Student: My target is a thioredoxin from an Oscillospiraceae bacterium: MTELTQKNYHAEVENSGIPVLIEFSANPTLPAELTEKYQDQCKFCRVDVSKQALFAKKFELVHLPTSILLHDGKIVQRISGKRSDAQWKKILNLD

My starting antibody Fv is: VH: QVQLVQSGAEVKKPGASVKVSCKASGYTFTDYFMHWVRQAPGQRLEWMGWIFPALGVTRYSQKFQDRVTITRDTSTTTAYMELSSLRSEDTAVYYCALSYFSPDNELKSIWGQGTMVTVSS VL: DIVMTQSPDSLAVSLGERATINCKSSQSLQQLNTDESLLAWYQQKPGQPPNLLIYWGSTRASGVPDRFSGSGSGTDFTLTISSLQAEDVAVYYCHQTYLTPLTFGGGTKVEIK

Predicted starting complex, target first:
Amino acid sequence: MTELTQKNYHAEVENSGIPVLIEFSANPTLPAELTEKYQDQCKFCRVDVSKQALFAKKFELVHLPTSILLHDGKIVQRISGKRSDAQWKKILNLD
Amino acid sequence: QVQLVQSGAEVKKPGASVKVSCKASGYTFTDYFMHWVRQAPGQRLEWMGWIFPALGVTRYSQKFQDRVTITRDTSTTTAYMELSSLRSEDTAVYYCALSYFSPDNELKSIWGQGTMVTVSS
Amino acid sequence: DIVMTQSPDSLAVSLGERATINCKSSQSLQQLNTDESLLAWYQQKPGQPPNLLIYWGSTRASGVPDRFSGSGSGTDFTLTISSLQAEDVAVYYCHQTYLTPLTFGGGTKVEIK
């Protein structure tokens, strides 16, 4: 799972050929099994907002944790709160 | 116990500024958005903006962007909202507010007690 | 901006009877592929800050009596108080956290008939 900063955002998110899910949190909540198993279908990233707070402004966040799904650099969905592995599979249409 | 305690009521003349404080306790101040919301008498609640205290990053409602400044002091765990060029329509109760998801994934919503600001000639 | 429209503006209900408050948003608040919307309901009594009742459209906040329920999705939402109690006299607001600026409904005053 890739940690995003101002330096790598363009390469990791905007140049991604697959959907990108970004978790915004102080402490990661994405299940490790999910991120490992489905990495070919979705790029899983995280932002530590306490270190990268300008992303909170860019993505118009209002509380944490929040996850943002992007396709081709464009926001497709916002998910508030934590989710289980099964819930993420449903949200992301994974099998 | 998470608590937000605001400064006392203010009476101001048109054209002045007001600075309302919000002392936070019972949680890690730098890790959560602090929102400011006002309510004029008999009217709906109106969001003014937020601060993320770790780096002092803010986002303002466009309505207030030219007149509002939200700041914080991490050493005293206190947020501040300053509104300049006051008008009579700025008479309202001003709230600081915090929302976060607990470890059990329950949304918690904590509000300060409110600060009445009266703007009169 | 997302406009939140509540109805009715005021409501009088007998003790023990059902109170129903409607809220409509100018655009969808739904989190895609979920049953959840970024819509909350707040209760406010005179001289007090708002108190959270419902979030995600239908999830009851901790400590809120089960007579309070939220329903609806997308753009149309309902708060129901199944058996009105004396302590439920208040103004109720819907609130969206989907986009900034965050916006509130105009409120519904609930009184005992």

How does it sit?

Tutor: Every structure and outcome here is predicted, not measured. Numbering runs sequentially along each chain. Heavy-chain Phe33, His35 and Trp50 meet the target's 61–64 loop, and heavy-chain residues 52–58 lie along its helix around Ala53. Heavy-chain Phe101 covers target His63 and Pro65, while light-chain CDR1 reaches target residues 77–83 and Ile91.

Student: Is heavy-chain phenylalanine 33 to tyrosine, with light-chain leucine 32 to phenylalanine, bad news for binding?

Tutor: Yes, predicted binding suffers. Tyr33 keeps target Leu61, Val62 and Leu64 but loses Ala56 and His63, perhaps because its hydroxyl fits poorly there. Light-chain Phe32 rests against target Gln77, losing a backbone hydrogen bond. Either could be responsible.

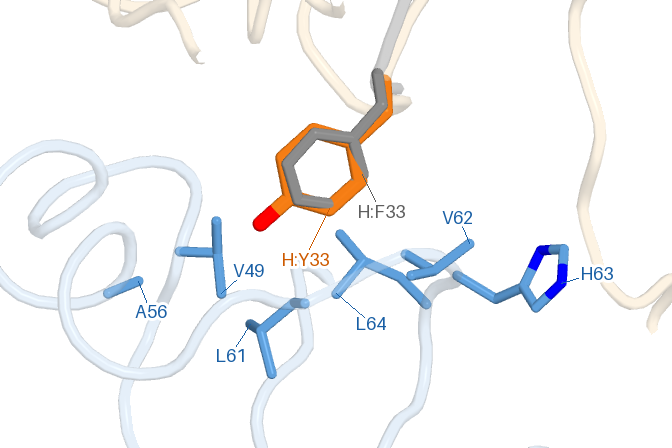
Heavy-chain phenylalanine 33 to tyrosine beside target Ala56 and residues 61–64, with the old side chain gray, the new orange and the target blue. Only one of the repeated predictions is pictured each time, with dashes for its possible hydrogen bonds; the text follows the consensus of the predictions, so the two can differ.

Student: With heavy-chain phenylalanine 52 to leucine and light-chain threonine 100 to alanine, would binding get stronger?

Tutor: Yes, in the prediction, and this variant becomes the reference. Position 52 moves from target Val49 and Leu64 to Ala53. Position 100 gives up its hydrogen bond to target Glu60, which light-chain Leu99 now contacts. Smaller side chains may let the loops settle better.

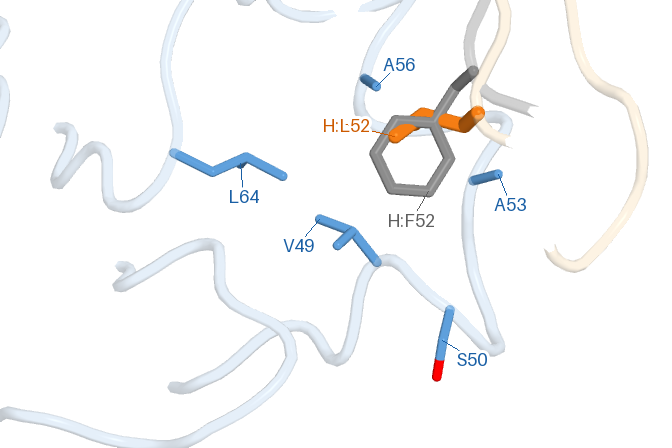
Heavy-chain phenylalanine 52 to leucine near target Val49, Ala53 and Leu64.

Student: Would light-chain asparagine 33 to histidine and threonine 97 to serine give me a better binder?

Tutor: No, a computed equivalent, so the reference stays. Position 33 only grazes the target either way. Ser97 keeps threonine's hydrogen bond and packing with target His63, suggesting the methyl group is dispensable.

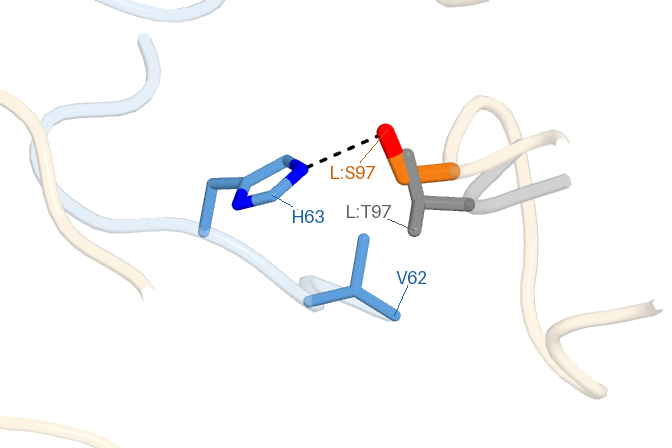
Light-chain threonine 97 to serine beside target Val62 and His63.

Student: Do heavy-chain proline 53 to leucine and valine 57 to phenylalanine leave binding better or worse?

Tutor: Far worse, by prediction. Phe57 meets the same target Ala53 and Leu54 as valine, and position 53 makes no lasting contact either way. The contacts explain little; crowding or losing proline's rigidity might distort the loop.

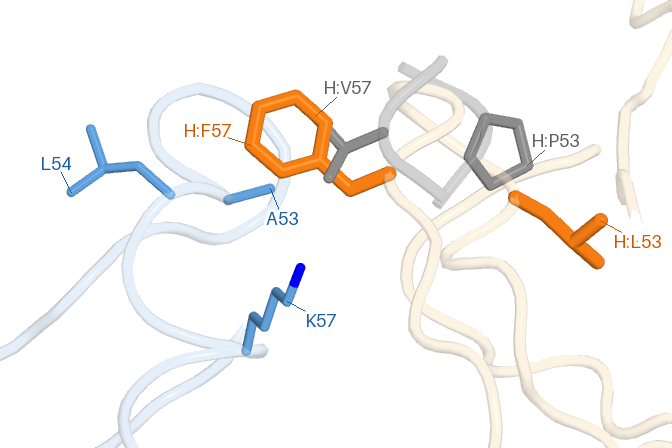
Heavy-chain valine 57 to phenylalanine and proline 53 to leucine, with target Ala53, Leu54 and Lys57.

Student: True or false: heavy-chain valine 57 to tyrosine, with light-chain glutamate 36 to aspartate, strengthens binding.

Tutor: False; modelled binding weakens. Tyr57 trades target Leu54 for Lys57, while Asp36 preserves the salt bridge to target Arg83. Both aromatics at 57 accompany losses, hinting that this helix prefers a compact neighbour, though neither is tested alone.

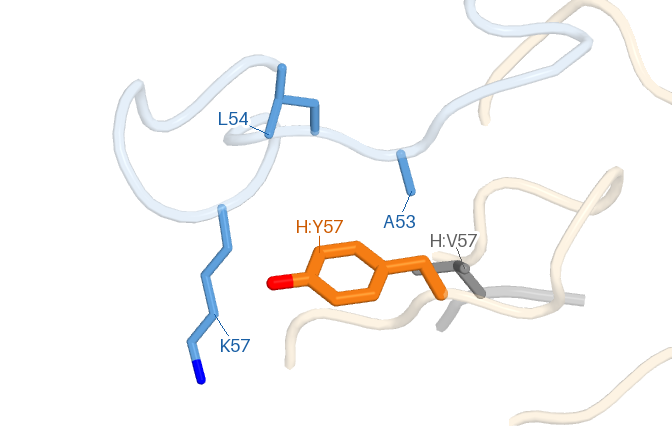
Heavy-chain valine 57 to tyrosine against target Ala53, Leu54 and Lys57.

Student: How do heavy-chain tyrosine 100 to glutamine and serine 102 to aspartate affect the bound state?

Tutor: Its predicted stability is about unchanged, and the reference stands. Tyr100 only brushes target Leu64, and Gln100, Ser102 and Asp102 make no sustained contact, which probably explains the tolerance.

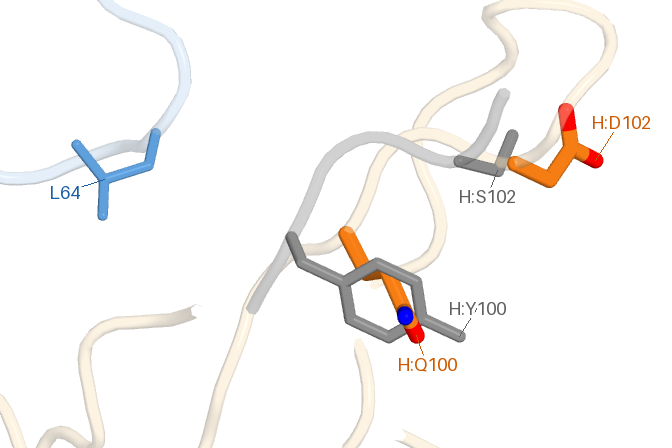
Heavy-chain tyrosine 100 to glutamine and serine 102 to aspartate, with target Leu64.

Student: Is heavy-chain leucine 55 to aspartate bad news?

Tutor: Yes, computed binding drops. In the reference, leucine lies against target Lys51. Aspartate instead contacts target Ala53 and hydrogen-bonds to its backbone, which may not repay the cost of stripping water from a charge.

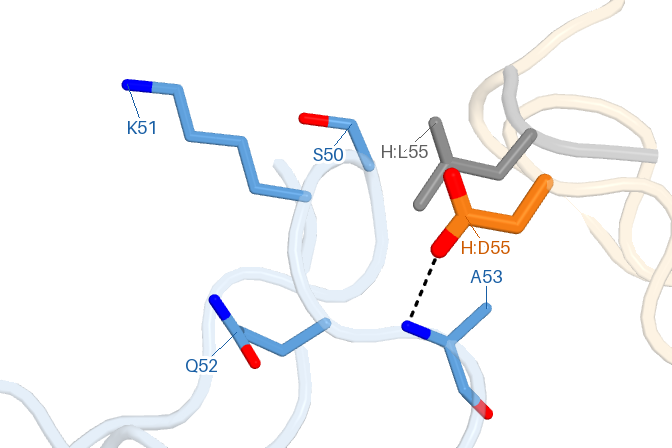
Heavy-chain leucine 55 to aspartate beside target residues 50–53.

Student: Would heavy-chain tyrosine 32 to alanine and leucine 55 to tyrosine strengthen binding?

Tutor: No, it is expected to weaken. Ala32 loses a faint touch on target Leu64. Tyr55 leaves target Lys51 for Val49, Ser50 and Ala53, but heavy-chain Phe33 loses target Ala56. The ring may displace its neighbours, or Tyr32 may have supported its own loop.

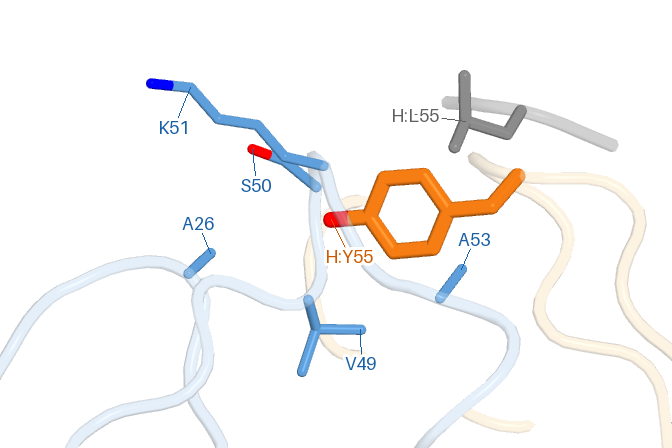
Heavy-chain leucine 55 to tyrosine near target Val49, Ser50, Lys51 and Ala53.

Student: Would ordering heavy-chain alanine 54 to arginine with leucine 55 to serine get me a better binder?

Tutor: Yes, a better predicted binder, and the new reference. Arg54 lies on target Ser50 as alanine did, while Ser55 leaves target Lys51 and just skims Ala53. Heavy-chain Leu52 gains target Val49, and heavy-chain His35 regains packing on Val62. A small, neutral residue at 55 may make room, though arginine could also contribute.

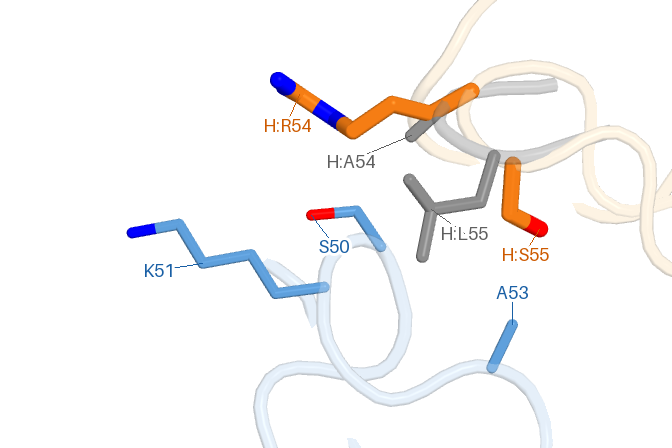
Heavy-chain alanine 54 to arginine and leucine 55 to serine near target Ser50, Lys51 and Ala53.

Student: Is binding better or worse with heavy-chain histidine 35 to arginine?

Tutor: Predicted to be far worse. Histidine packs against target Val62 and hydrogen-bonds to its backbone. With arginine, no reliable bound arrangement emerges, so I can only infer that this spot needs histidine's particular fit.

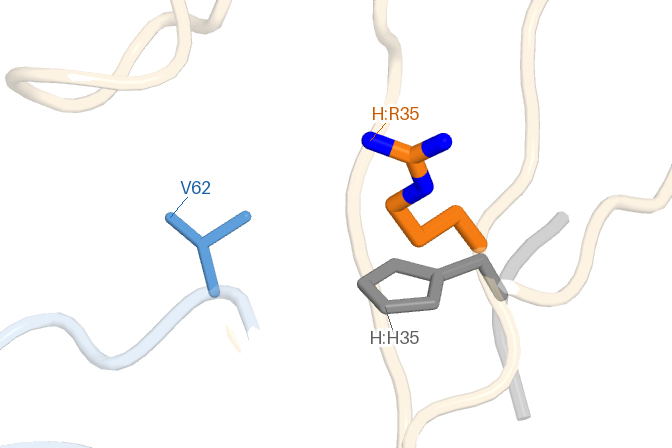
Heavy-chain histidine 35 to arginine, with target Val62.

Student: True or false: light-chain tyrosine 98 to phenylalanine strengthens binding.

Tutor: False; computed binding falls sharply. Tyrosine lies against target Arg78, which phenylalanine hardly reaches, and light-chain Ala100 loses its packing and backbone hydrogen bond with target Glu60. Only a hydroxyl is removed, so it may help position this loop.

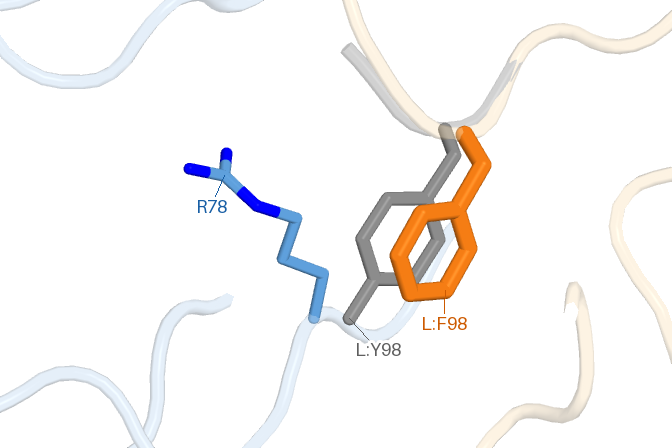
Light-chain tyrosine 98 to phenylalanine beside target Arg78.

Student: What does light-chain leucine 99 to threonine do to the bound state?

Tutor: It stabilises it in the model, making this the reference. Leucine packs against target Arg78; threonine only brushes Glu60, Val62 and Arg78. The contacts don't explain the gain, though a small polar residue may suit these charged surroundings.

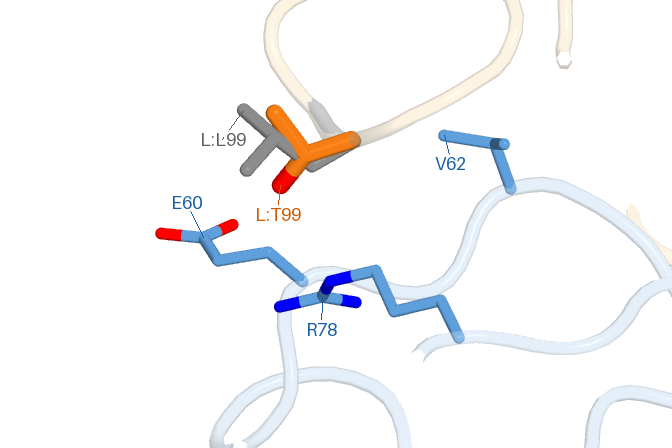
Light-chain leucine 99 to threonine among target Glu60, Val62 and Arg78.

Student: Are light-chain glutamine 31 to arginine and tyrosine 98 to tryptophan bad news?

Tutor: Yes, predicted binding suffers badly. Gln31 hydrogen-bonds to target Arg83 and the Ser80 backbone. Arginine bonds to the target's Arg78 backbone instead and brings positive charge near Arg83, probably causing repulsion. Trp98, like phenylalanine, scarcely contacts target Arg78, so both substitutions are suspect.

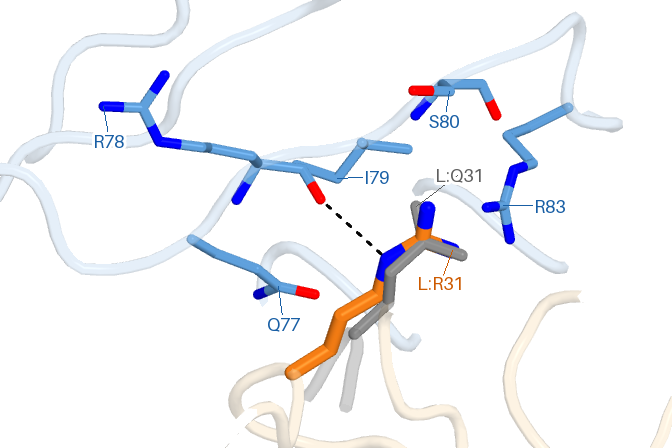
Light-chain glutamine 31 to arginine near target residues 77–80 and Arg83.

Student: If the binder carried heavy-chain aspartate 31 to threonine and arginine 59 to asparagine, would it bind more strongly?

Tutor: Yes, by prediction, and it becomes the reference. Position 31 loosens its contact with target Ala26, and position 59 exchanges a salt bridge to target Glu60 for packing on Lys57. Light-chain Thr99 now hydrogen-bonds to Glu60, while heavy-chain Phe101 and Pro103 gain backbone hydrogen bonds to target Leu64 and Lys82. These plausibly outweigh the lost bridge.

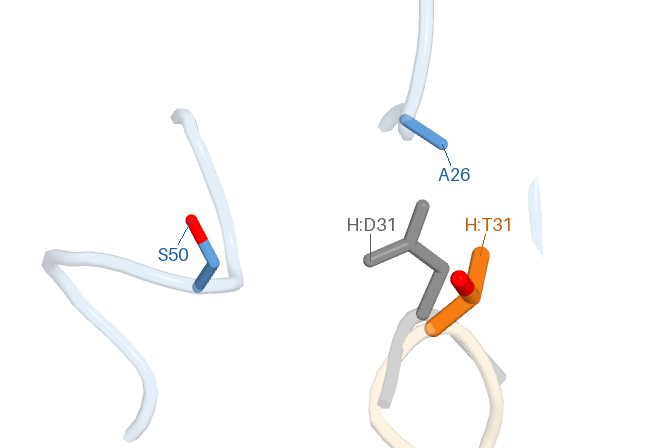
Heavy-chain aspartate 31 to threonine near target Ala26 and Ser50.

Student: Would light-chain glutamine 31 to aspartate and asparagine 33 to aspartate give me a better binder?

Tutor: No, a worse one in the model. Asp31, perhaps too short, loses target Ile79, Ser80 and Arg83. Asp33 contacts target Lys90 but gives up the hydrogen bonds that asparagine now makes to target Asn93 and the Ile91 backbone.

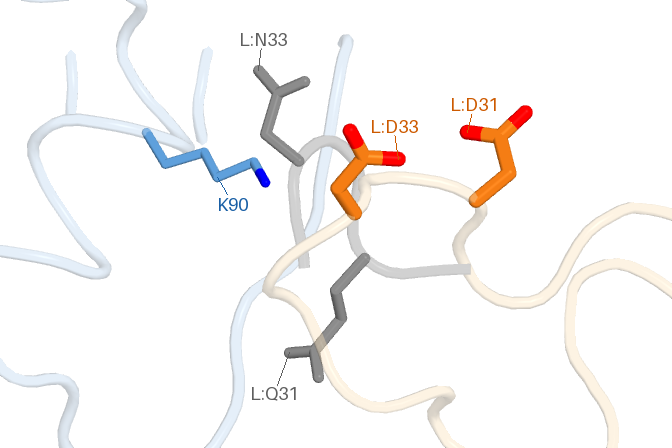
Light-chain glutamine 31 and asparagine 33 to aspartate near target Lys90, with the old binder laid onto the new pose.

Student: Does heavy-chain phenylalanine 33 to alanine leave binding better or worse?

Tutor: Much worse, as modelled. The ring spans target Ala56 and residues 61–64, and alanine holds none of them. Heavy-chain His35 also loses target Val62, suggesting the ring anchors this largely hydrophobic patch.

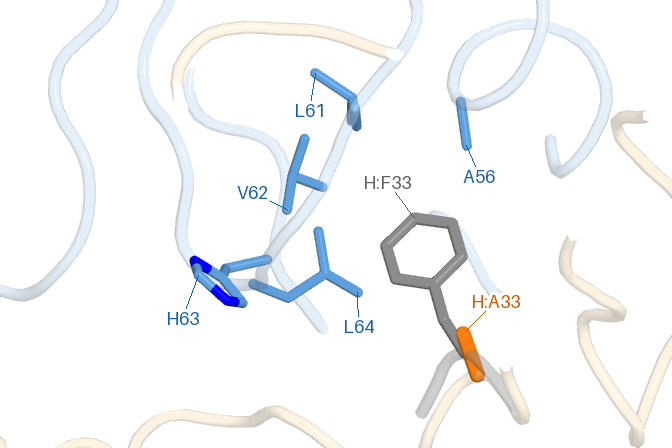
Heavy-chain phenylalanine 33 to alanine beside target Ala56 and residues 61–64.

Student: True or false: light-chain threonine 34 to serine strengthens binding.

Tutor: False; predicted binding weakens. Threonine rests on target Ile91, while serine loses touch, so the methyl group probably supplies useful hydrophobic contact. Light-chain Gln31 also loses its bond to the target's Ser80 backbone.

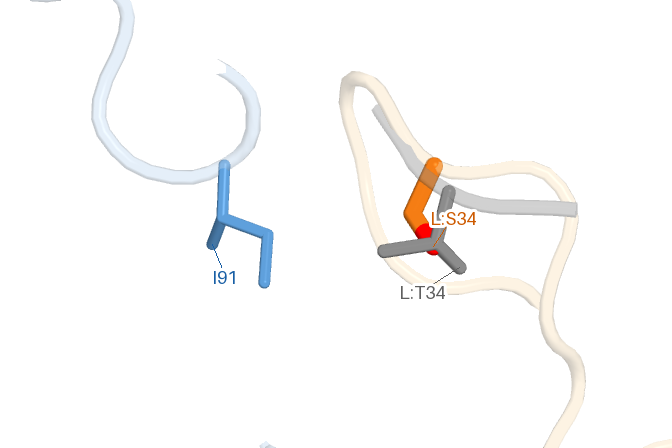
Light-chain threonine 34 to serine beside target Ile91.

Student: How do heavy-chain histidine 35 to proline and light-chain glutamine 31 to glutamate affect the bound state?

Tutor: They are predicted to destabilise it greatly. Pro35 loses both the packing and the hydrogen bond with target Val62. Glu31 keeps target Ile79 and Ser80 and forms a salt bridge with Arg83, so proline is the likelier cause.

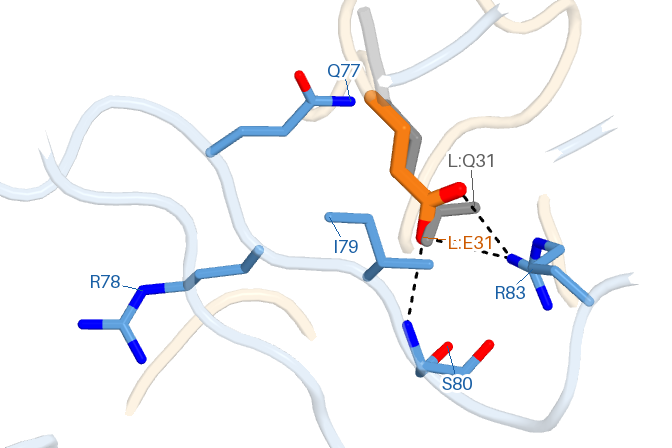
Light-chain glutamine 31 to glutamate near target residues 77–80 and Arg83.

Student: Which design comes out best?

Tutor: The one carrying heavy-chain Thr31, Leu52, Arg54, Ser55 and Asn59 with light-chain Thr99 and Ala100. It is predicted to bind far better than the start, with a confidently modelled interface: VH: QVQLVQSGAEVKKPGASVKVSCKASGYTFTTYFMHWVRQAPGQRLEWMGWILPRSGVTNYSQKFQDRVTITRDTSTTTAYMELSSLRSEDTAVYYCALSYFSPDNELKSIWGQGTMVTVSS VL: DIVMTQSPDSLAVSLGERATINCKSSQSLQQLNTDESLLAWYQQKPGQPPNLLIYWGSTRASGVPDRFSGSGSGTDFTLTISSLQAEDVAVYYCHQTYTAPLTFGGGTKVEIK

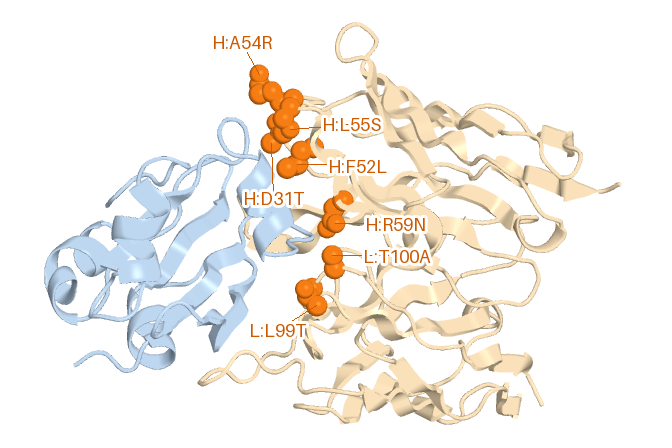
The final complex, with the target pale blue, the binder pale orange and side chains differing from the start as orange spheres.

Student: So what does this target want?

Tutor: The predictions favor heavy-chain Phe33 and His35 on the target's 61–64 loop, combining a hydrophobic ring with a hydrogen bond to the backbone. They favor light-chain Tyr98, hydroxyl included, against target Arg78, light-chain Thr34 on Ile91, and a small polar residue at light-chain 99 near Glu60. Less certainly, since the evidence comes from paired substitutions, they favor light-chain Gln31 reaching target Ser80 and Arg83, and modestly sized side chains at heavy-chain 52, 55 and 57 along the helix.

Avoid shrinking heavy-chain Phe33, replacing heavy-chain His35 or putting aspartate at heavy-chain 55. Be wary of aromatics at heavy-chain 55 and 57, and of positive charge near target Arg83. An extra hydrogen bond or salt bridge does not guarantee better predicted binding.